Designing a nanobody against methyltransferase-like protein 5

The target is methyltransferase-like protein 5 from the DPANN group of archaea, or possibly one domain of it.

Target sequence: MNKKQLAIFLSKLKKVEKPKVELEQYSTDEEIVAHILWHAFLHEDIEEKVIADFGCGNGIFGIGCLALNAKKVYFVDKDEESIEIAKANCGFNNVEFLNIDISEFKEKVDLVIQNPPFGVQNRKADKPFLEKAMQVADKIYTIHKIESKGFINVLCEENGFLVNGIIGFDFPIKKSMEFHKKKEHKVRVGCWILEKRKL

Starting nanobody: QVQLQESGGGLVQAGGSLRLSCTYSGQITEDYALGWFRQAPGKERETVATIILRFKRTQYADAVKGRFTISRDNAKDTVYLEMNSLKPEDTAVYYCASWSIFSMLEENINWGQGTQVTVSS

The two are predicted to dock like this:
Amino acid sequence: MNKKQLAIFLSKLKKVEKPKVELEQYSTDEEIVAHILWHAFLHEDIEEKVIADFGCGNGIFGIGCLALNAKKVYFVDKDEESIEIAKANCGFNNVEFLNIDISEFKEKVDLVIQNPPFGVQNRKADKPFLEKAMQVADKIYTIHKIESKGFINVLCEENGFLVNGIIGFDFPIKKSMEFHKKKEHKVRVGCWILEKRKL
Amino acid sequence: QVQLQESGGGLVQAGGSLRLSCTYSGQITEDYALGWFRQAPGKERETVATIILRFKRTQYADAVKGRFTISRDNAKDTVYLEMNSLKPEDTAVYYCASWSIFSMLEENINWGQGTQVTVSS
Repeated sequence: MNKKQLAIFLSKLKKVEKPKVELEQYSTDEEIVAHILWHAFLHEDIEEKVIADFGCGNGIFGIGCLALNAKKVYFVDKDEESIEIAKANCGFNNVEFLNIDISEFKEKVDLVIQNPPFGVQNRKADKPFLEKAMQVADKIYTIHKIESKGFINVLCEENGFLVNGIIGFDFPIKKSMEFHKKKEHKVRVGCWILEKRKL
Repeated sequence: QVQLQESGGGLVQAGGSLRLSCTYSGQITEDYALGWFRQAPGKERETVATIILRFKRTQYADAVKGRFTISRDNAKDTVYLEMNSLKPEDTAVYYCASWSIFSMLEENINWGQGTQVTVSS
């Protein structure tokens, strides 16, 4: 399997219909997910690893990890509809679906991969995801707006993590306004690669 | 399209053994999974055992771990379920199924006709 084949595979997954209303919702493009996962795969972060997908949504990150021969994936989301869609999308058997808040997740894993709710209106939503990921894994792929760089740097320093890199990309935002012209806006986003400091 | 035919069901005493067979036709690639499911009267259909062909990864329901074994014979286009230490609660119609690892959407799952297994006490 190559990066292009991975993107095609991911493009077939059923999507969560109409996200919960007043949040700025960002769908993760299959090409962006494939790029992130291919980077992780080439760095030996996926194959034969136990992985947690926090805030899994339709399961796109975790399912992509399984297509790259992850050992096991935990799919974690507090939204029941998201978990049911992730189950429907997932034909792999080395999985566990957990309809829980991430604070209840207790397993140690090799990798956390996550796209938490963006913090523009919910700045405090990022912190619980990052802190839980740091508790349960020594390697983390986590998606945030570029504006979160300072916050992520401080949190990494407090928790003994290093930022190994940031994969940057633009997210299109589609807004529907009854009395305004529809237009596409872009938000600059990064995938941070975090690793626990060696002693 | 994949077509599936189960065989080997029947009546067996508790503690006994039975082997189910499922022959399949049509194109099964390494991007498929095969599995056994069961439905007892008045209950929902449930997973018993599955195999992902690409990685040869098997998984079992907790109720059957250590007693049942799923296996595949590529030369015969057949998947088996070896059932040992059978209990009355294993009584059900057993179904063979196949699906793409890309999706378990219900419309994409191919089901066999089912075979009855009855375990008497």

The target site combines helical residues, including Phe9, Lys12, Ala67 and Ala88, with loops bearing Glu48, Asn69 and Cys90 to Asn94. Numbering runs sequentially along each chain, without an antibody scheme. Every structure and binding effect described here is computed, not measured.

Each trial edits the working design, the best nanobody so far, and is compared with it.

Trial 1. In the binder's CDR2 loop, Ile52 rests against target Phe92 and Asn93, and Gln59 hydrogen-bonds to the Asn93 backbone. Does Ile52Tyr+Gln59Arg raise, lower or preserve binding? Prediction: It raises it greatly, and both edits are kept. Tyr52 retains Phe92 and hydrogen-bonds to Asn93. Arg59 bonds to target Asn69 and takes over a salt bridge to Glu48 from binder Arg57. The new polar contacts probably help, though the edits share the credit.

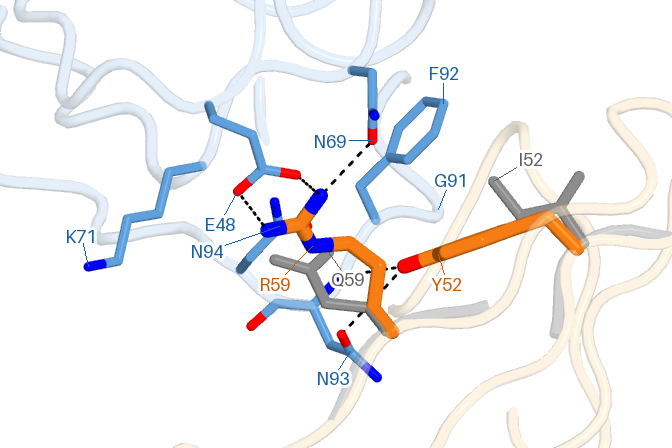
Ile52Tyr+Gln59Arg overlaid near target Glu48, Asn69, Phe92 and Asn93, with old side chains gray, new ones orange and the target blue. In every panel, a dashed line is a polar contact in that particular model; only those that persist from model to model count as bonds in the text.

Trial 2. Binder Arg57 now hydrogen-bonds to target Asn69 and the Leu66 and Ala67 backbone, while Arg59 pairs with Glu48. How would a binder carrying Arg57Gln+Arg59Gln fare? Prediction: Likely worse than the working design. Gln57 keeps the Ala67 bond, but Gln59 only grazes the target. Losing the salt bridge is a plausible cause.

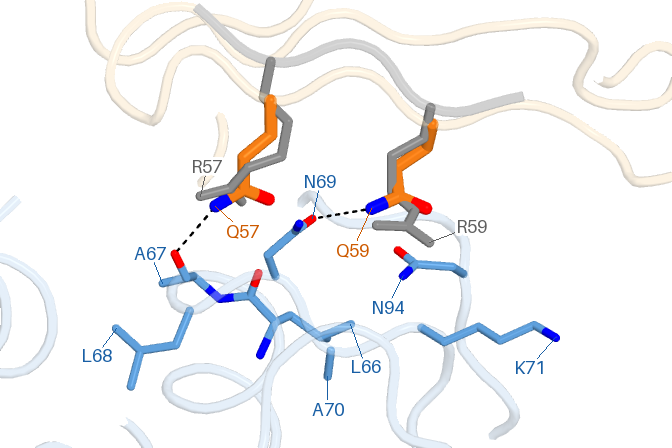
Arg57Gln+Arg59Gln near target Leu66, Ala67 and Asn69.

Trial 3. In CDR3, Trp99 and Met104 both lie against target Gly91, and they hydrogen-bond to the backbone of Gly91 and Cys90 respectively. Is Trp99Thr+Met104Glu affinity-enhancing, affinity-reducing or neutral? Prediction: Strongly affinity-reducing. No reliable pose emerges. Glycine leaves the target backbone exposed, and a small threonine and a charged glutamate may cover it poorly.

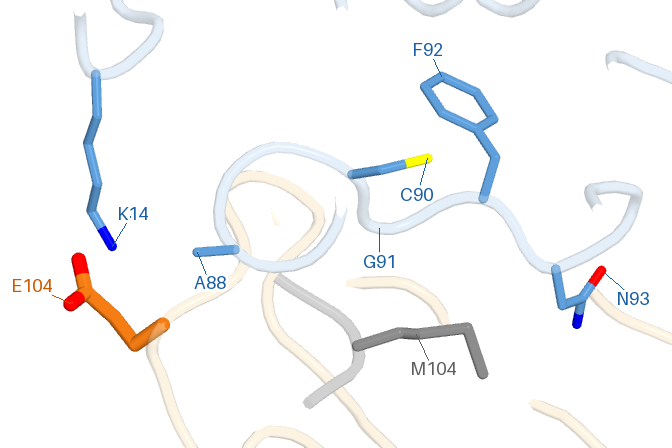
Met104Glu overlaid on the earlier pose near target Cys90, Gly91 and Asn93.

Trial 4. Phe55 in CDR2 contacts target Met1, Phe9, Ala67 and Phe92, and Phe102 in CDR3 contacts Phe9, Lys12 and Leu13. Can Phe55Ile+Phe102Tyr be regarded as beneficial? Prediction: No, it is highly detrimental. The binder cannot be placed with confidence. Isoleucine may be unable to span the nonpolar patch as a ring does, but neither edit is isolated.

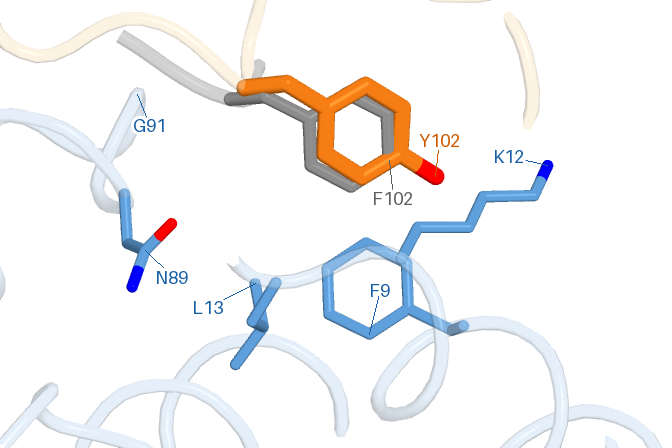
Phe102Tyr overlaid on the earlier pose near target Phe9, Lys12 and Leu13.

Trial 5. Binder Lys56 has no lasting target contact, Arg57 bonds to target Leu66, Ala67 and Asn69, and Phe102 lies by Phe9. Will Lys56Gly+Arg57Gln+Phe102Tyr let the binder engage more strongly? Prediction: Yes, more strongly, and all three edits are kept. Gln57 holds both backbone bonds, and Tyr102 contacts target Phe9 and Lys12. Binder Tyr52 shifts its bonding to target Gly91, and framework Thr47 replaces Thr50 in bonding to Asn93. No single edit can be credited, but the result points to Arg59Gln and Phe55Ile as the likelier causes of the losses in trials 2 and 4.

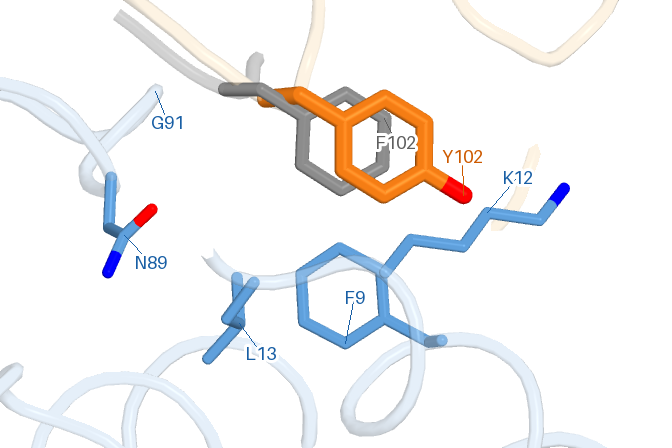
Phe102Tyr beside target Phe9, Lys12 and Leu13.

Trial 6. Binder Phe55 covers the nonpolar patch around target Phe9 and Phe92, and Arg59 bonds to Glu48, Asn69 and Ala70. Does Phe55Arg+Arg59Ile raise, lower or preserve binding? Prediction: It lowers it sharply. No dependable complex is modelled. A charge facing the patch and a hydrocarbon facing Glu48 both seem mismatched.

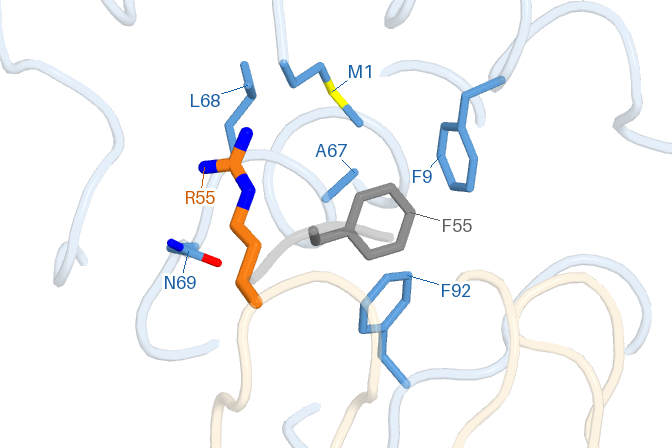
Phe55Arg near target Met1, Phe9, Ala67 and Phe92.

Trial 7. Binder Tyr102 leans on target Phe9 and Lys12, and Leu105 on Ala88. How would the binder fare with Tyr102Ala+Leu105Arg? Prediction: Likely far worse, with no credible pose. Removing a ring and putting a charge beside alanine may each cost nonpolar packing.

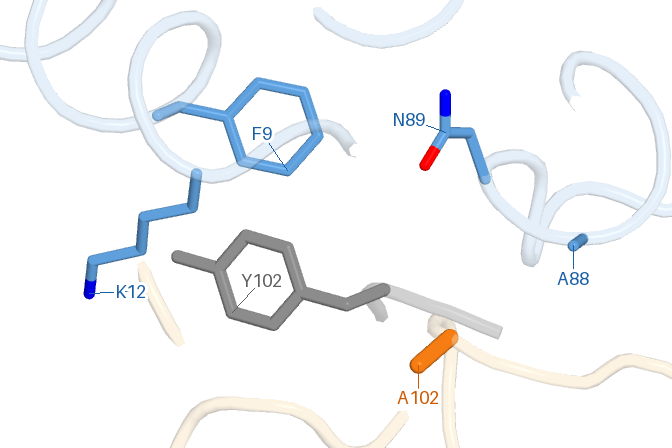
Tyr102Ala near target Phe9 and Lys12.

Trial 8. Thr50 in CDR2 only brushes target Asn93. How should Thr50Val be classified? Prediction: Affinity-reducing. Valine brushes Asn93 too, but binder Tyr52 swings from target Gly91 to Asn93, Ser103 loses its bond to target Ala88, and Arg54 approaches the like-charged target Lys12. As the two side chains are similar in size, the hydroxyl may help to position its neighbors.

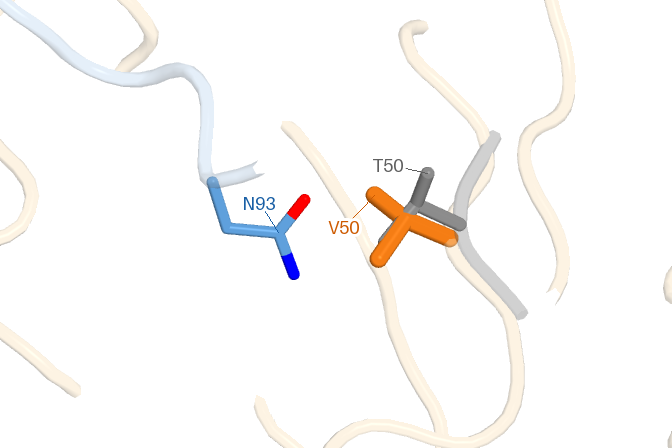
Thr50Val beside target Asn93.

Trial 9. Thr58 in CDR2 makes no persistent contact with the target. Can Thr58Ile be considered beneficial? Prediction: Yes, it is beneficial, and it joins the working design. Ile58 makes no such contact either, so the interface does not explain the gain.

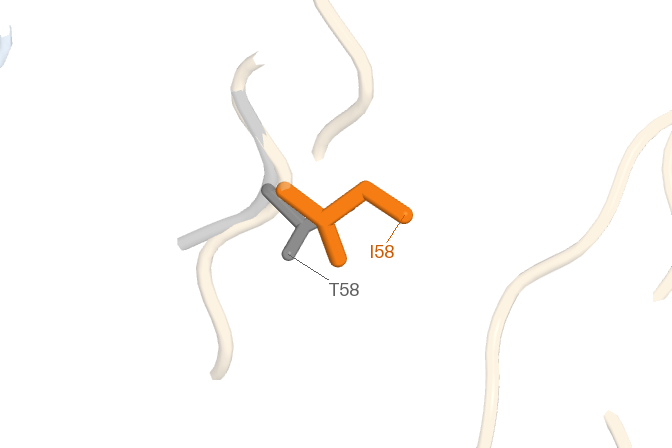
Thr58Ile, with no target residue close enough to draw.

Trial 10. Binder Tyr102 contacts target Phe9 and Lys12, and Ser103 hydrogen-bonds to the Ala88 backbone. Will Tyr102Ala+Ser103Trp strengthen engagement? Prediction: No, it weakens it greatly. The binder adopts another pose, with Trp103 against target Ile146, Ile166 and Val189. The original site may suit neither the loss of a ring at 102 nor the added bulk at 103.

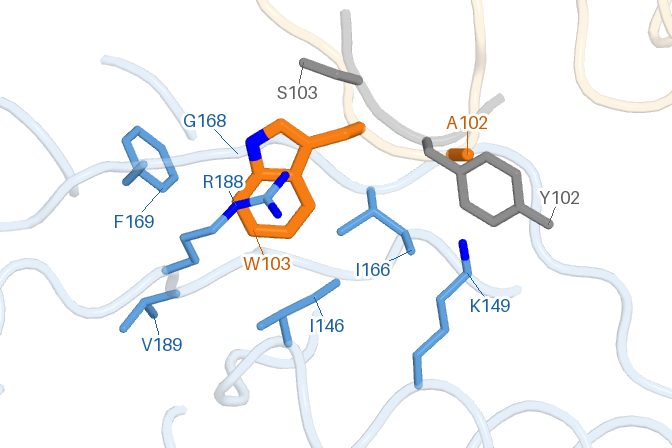
Tyr102Ala+Ser103Trp, with the old binder overlaid on the new pose, near target Ile146, Ile166 and Val189.

Trial 11. Binder Phe55 sits on the nonpolar patch, and Met104 stretches across target Gly91, Phe92 and Asn93. Does Phe55Asn+Met104Val raise, lower or preserve binding? Prediction: It lowers it substantially. The pose is left uncertain. Both replacements are smaller and probably cover less of the target.

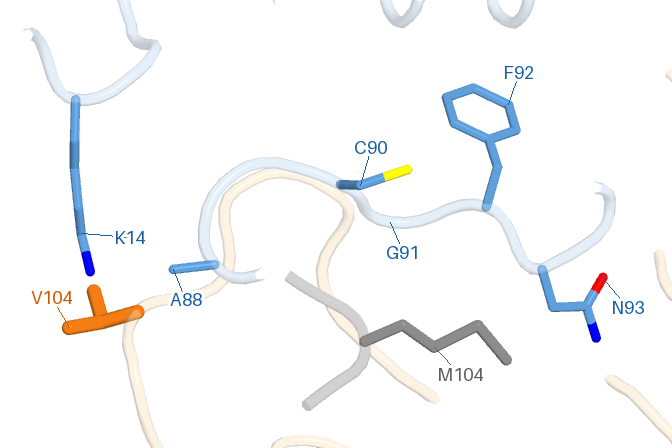
Met104Val overlaid on the earlier pose near target Gly91, Phe92 and Asn93.

Trial 12. Neither Glu30 in CDR1 nor Leu53 in CDR2 touches the target consistently. How would a binder with Glu30Asp+Leu53Pro compare? Prediction: Likely better, and both edits are carried forward. The new residues also stay clear of the target. Proline might stiffen CDR2, but the contacts offer no explanation.

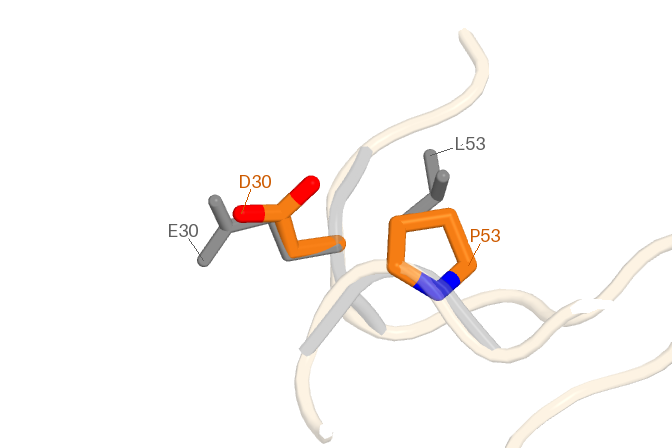
Glu30Asp+Leu53Pro, with no target residue near enough to show.

Trial 13. Binder Gln57 bonds to the target's Leu66 and Ala67 backbone, Arg59 pairs with Glu48, and Leu105 meets Ala88. How should Gln57Tyr+Arg59Asn+Leu105Tyr be classified? Prediction: Strongly affinity-reducing. The pose shifts, and none of the new residues holds a contact. Losing the polar anchors at 57 and 59 together may be responsible.

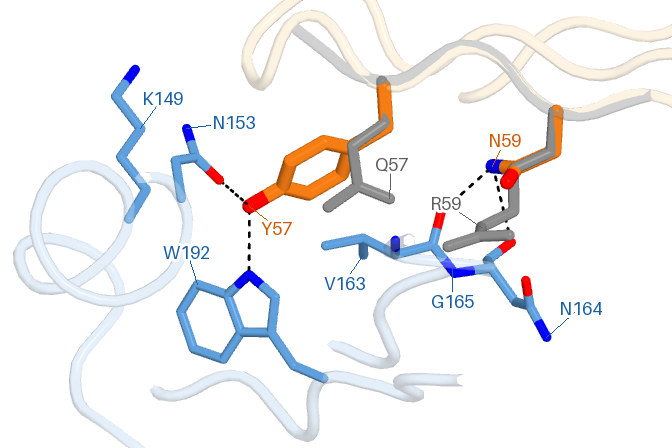
Gln57Tyr+Arg59Asn, with the old binder overlaid on the new pose, near target Lys149, Asn153 and Trp192.

Trial 14. Binder Gln57 reaches the backbone of target Leu66 and Ala67, while Tyr102 rests on Phe9 and Lys12. Is Gln57Ser+Tyr102Met beneficial? Prediction: No, it is detrimental. Met102 keeps those contacts and adds target Leu13, but Ser57 loses both backbone bonds. Serine is probably too short, though losing the ring at 102 may also matter.

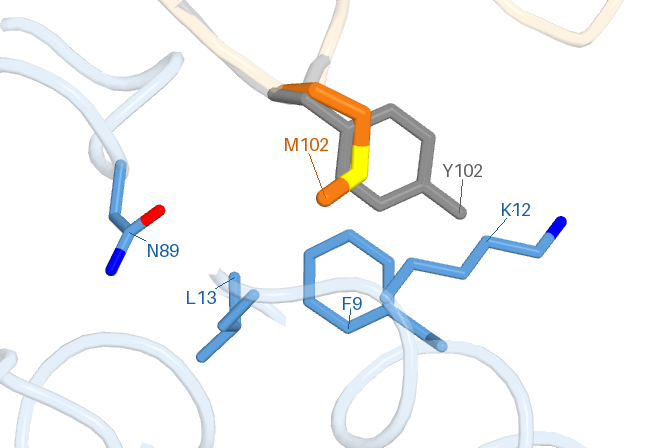
Tyr102Met beside target Phe9, Lys12 and Leu13.

Trial 15. Binder Tyr52 contacts target Phe92 and hydrogen-bonds to the Gly91 backbone, and Gln57 bonds to Leu66 and Ala67. Will Tyr52Ile+Gln57Arg make the binder engage more strongly? Prediction: No, far less strongly. Ile52 keeps only Phe92, Arg57 turns toward target Phe92 and Asn94, and binder Ser103 releases target Ala88. The lost backbone bonds probably account for the decline.

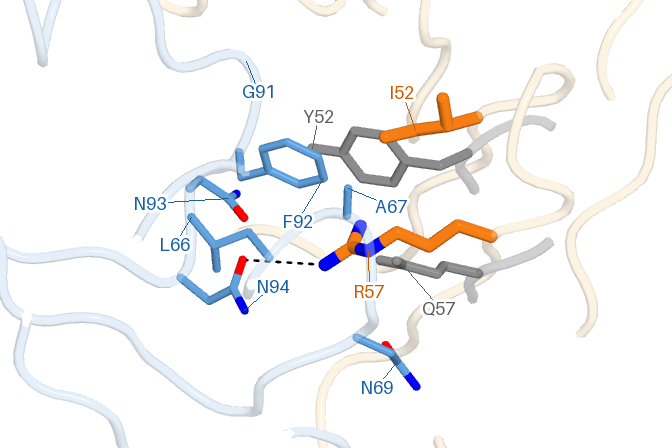
Tyr52Ile+Gln57Arg near target Ala67, Gly91, Phe92 and Asn94.

Trial 16. Binder Phe55 and Tyr102 both touch target Phe9, and Leu105 touches Ala88. Does Phe55Pro+Tyr102Ala+Leu105Phe raise, lower or preserve binding? Prediction: It lowers it severely. No trustworthy pose is found. Removing both aromatic rings from around Phe9 is a likely cause.

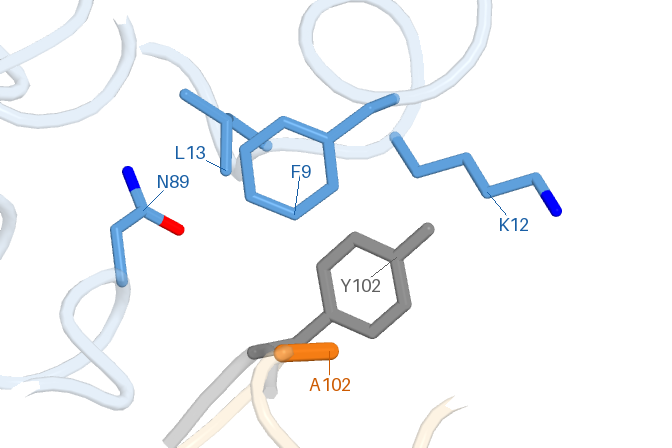
Tyr102Ala overlaid on the earlier pose near target Phe9 and Lys12.

Trial 17. Binder Ile101 contacts target Phe9 and pairs backbone to backbone with Gly91, as Met104 does with Cys90. How would the binder fare with Ile101His+Met104Leu? Prediction: Likely much worse, with no well-defined placement. Polar histidine or branched leucine may disturb the close fit that backbone pairing needs.

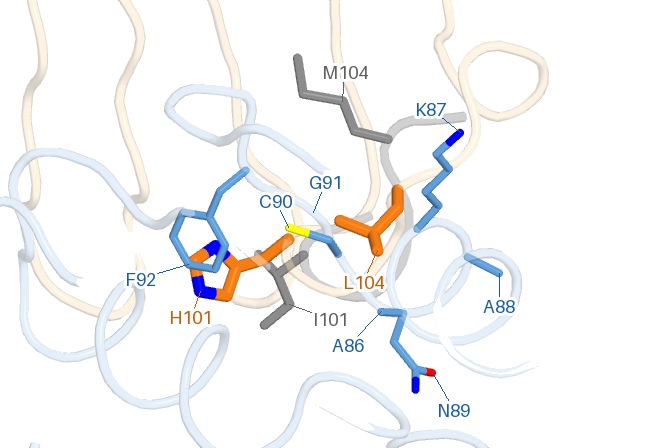
Ile101His+Met104Leu overlaid on the earlier pose near target Cys90, Gly91 and Phe92.

Trial 18. Binder Tyr52 lies on target Gly91 and Phe92 and bonds to the Gly91 backbone. How should Tyr52Ile alone be classified? Prediction: Affinity-reducing. Isoleucine keeps Phe92 but loses Gly91, suggesting that tyrosine's reach and hydroxyl matter. The drop is smaller than in trial 15, so Gln57Arg probably added to that loss.

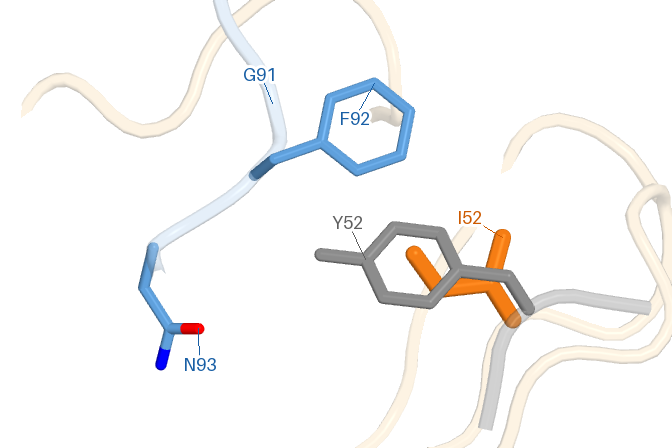
Tyr52Ile beside target Gly91, Phe92 and Asn93.

The best design overall comes from trial 12 and carries Glu30Asp+Ile52Tyr+Leu53Pro+Lys56Gly+Arg57Gln+Thr58Ile+Gln59Arg+Phe102Tyr. It has a confidently modelled interface and is predicted to bind far better than the starting nanobody.

Final sequence: QVQLQESGGGLVQAGGSLRLSCTYSGQITDDYALGWFRQAPGKERETVATIYPRFGQIRYADAVKGRFTISRDNAKDTVYLEMNSLKPEDTAVYYCASWSIYSMLEENINWGQGTQVTVSS

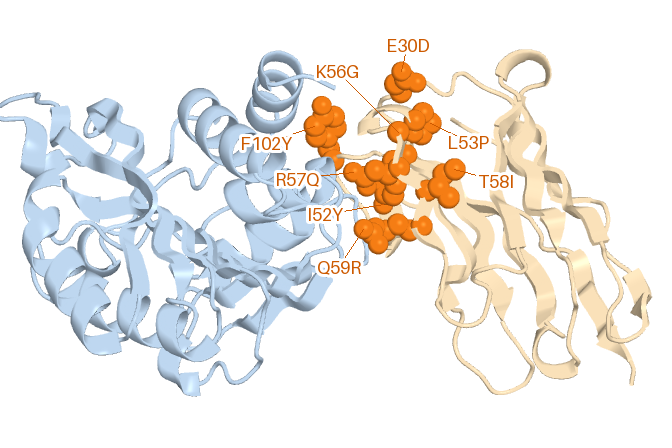
The final complex, with the target pale blue, the binder pale orange and the side chains that differ from the start as orange spheres.

The predictions favor a binder that covers the target's nonpolar patch and hydrogen-bonds to its exposed backbone. In CDR2, that means tyrosine at 52 for target Gly91 and Phe92, phenylalanine at 55 for the patch, glutamine at 57 for the Leu66 and Ala67 backbone, and arginine at 59 for Glu48. In CDR3, they favor keeping Trp99, Ile101, a small Ser103, an unbranched Met104 and Leu105 along target Ala88 to Asn93, with an aromatic ring at 102 beside Phe9. Away from the contacts, they favor Ile58 and the pair Asp30 and Pro53, for unclear reasons.

They disfavor removing the rings at 52, 55 or 102, the charge at 59 or the hydroxyl at 50, and placing charges against nonpolar surface. Only positions 50, 52 and 58 are edited alone, so the other preferences are inferred from combinations.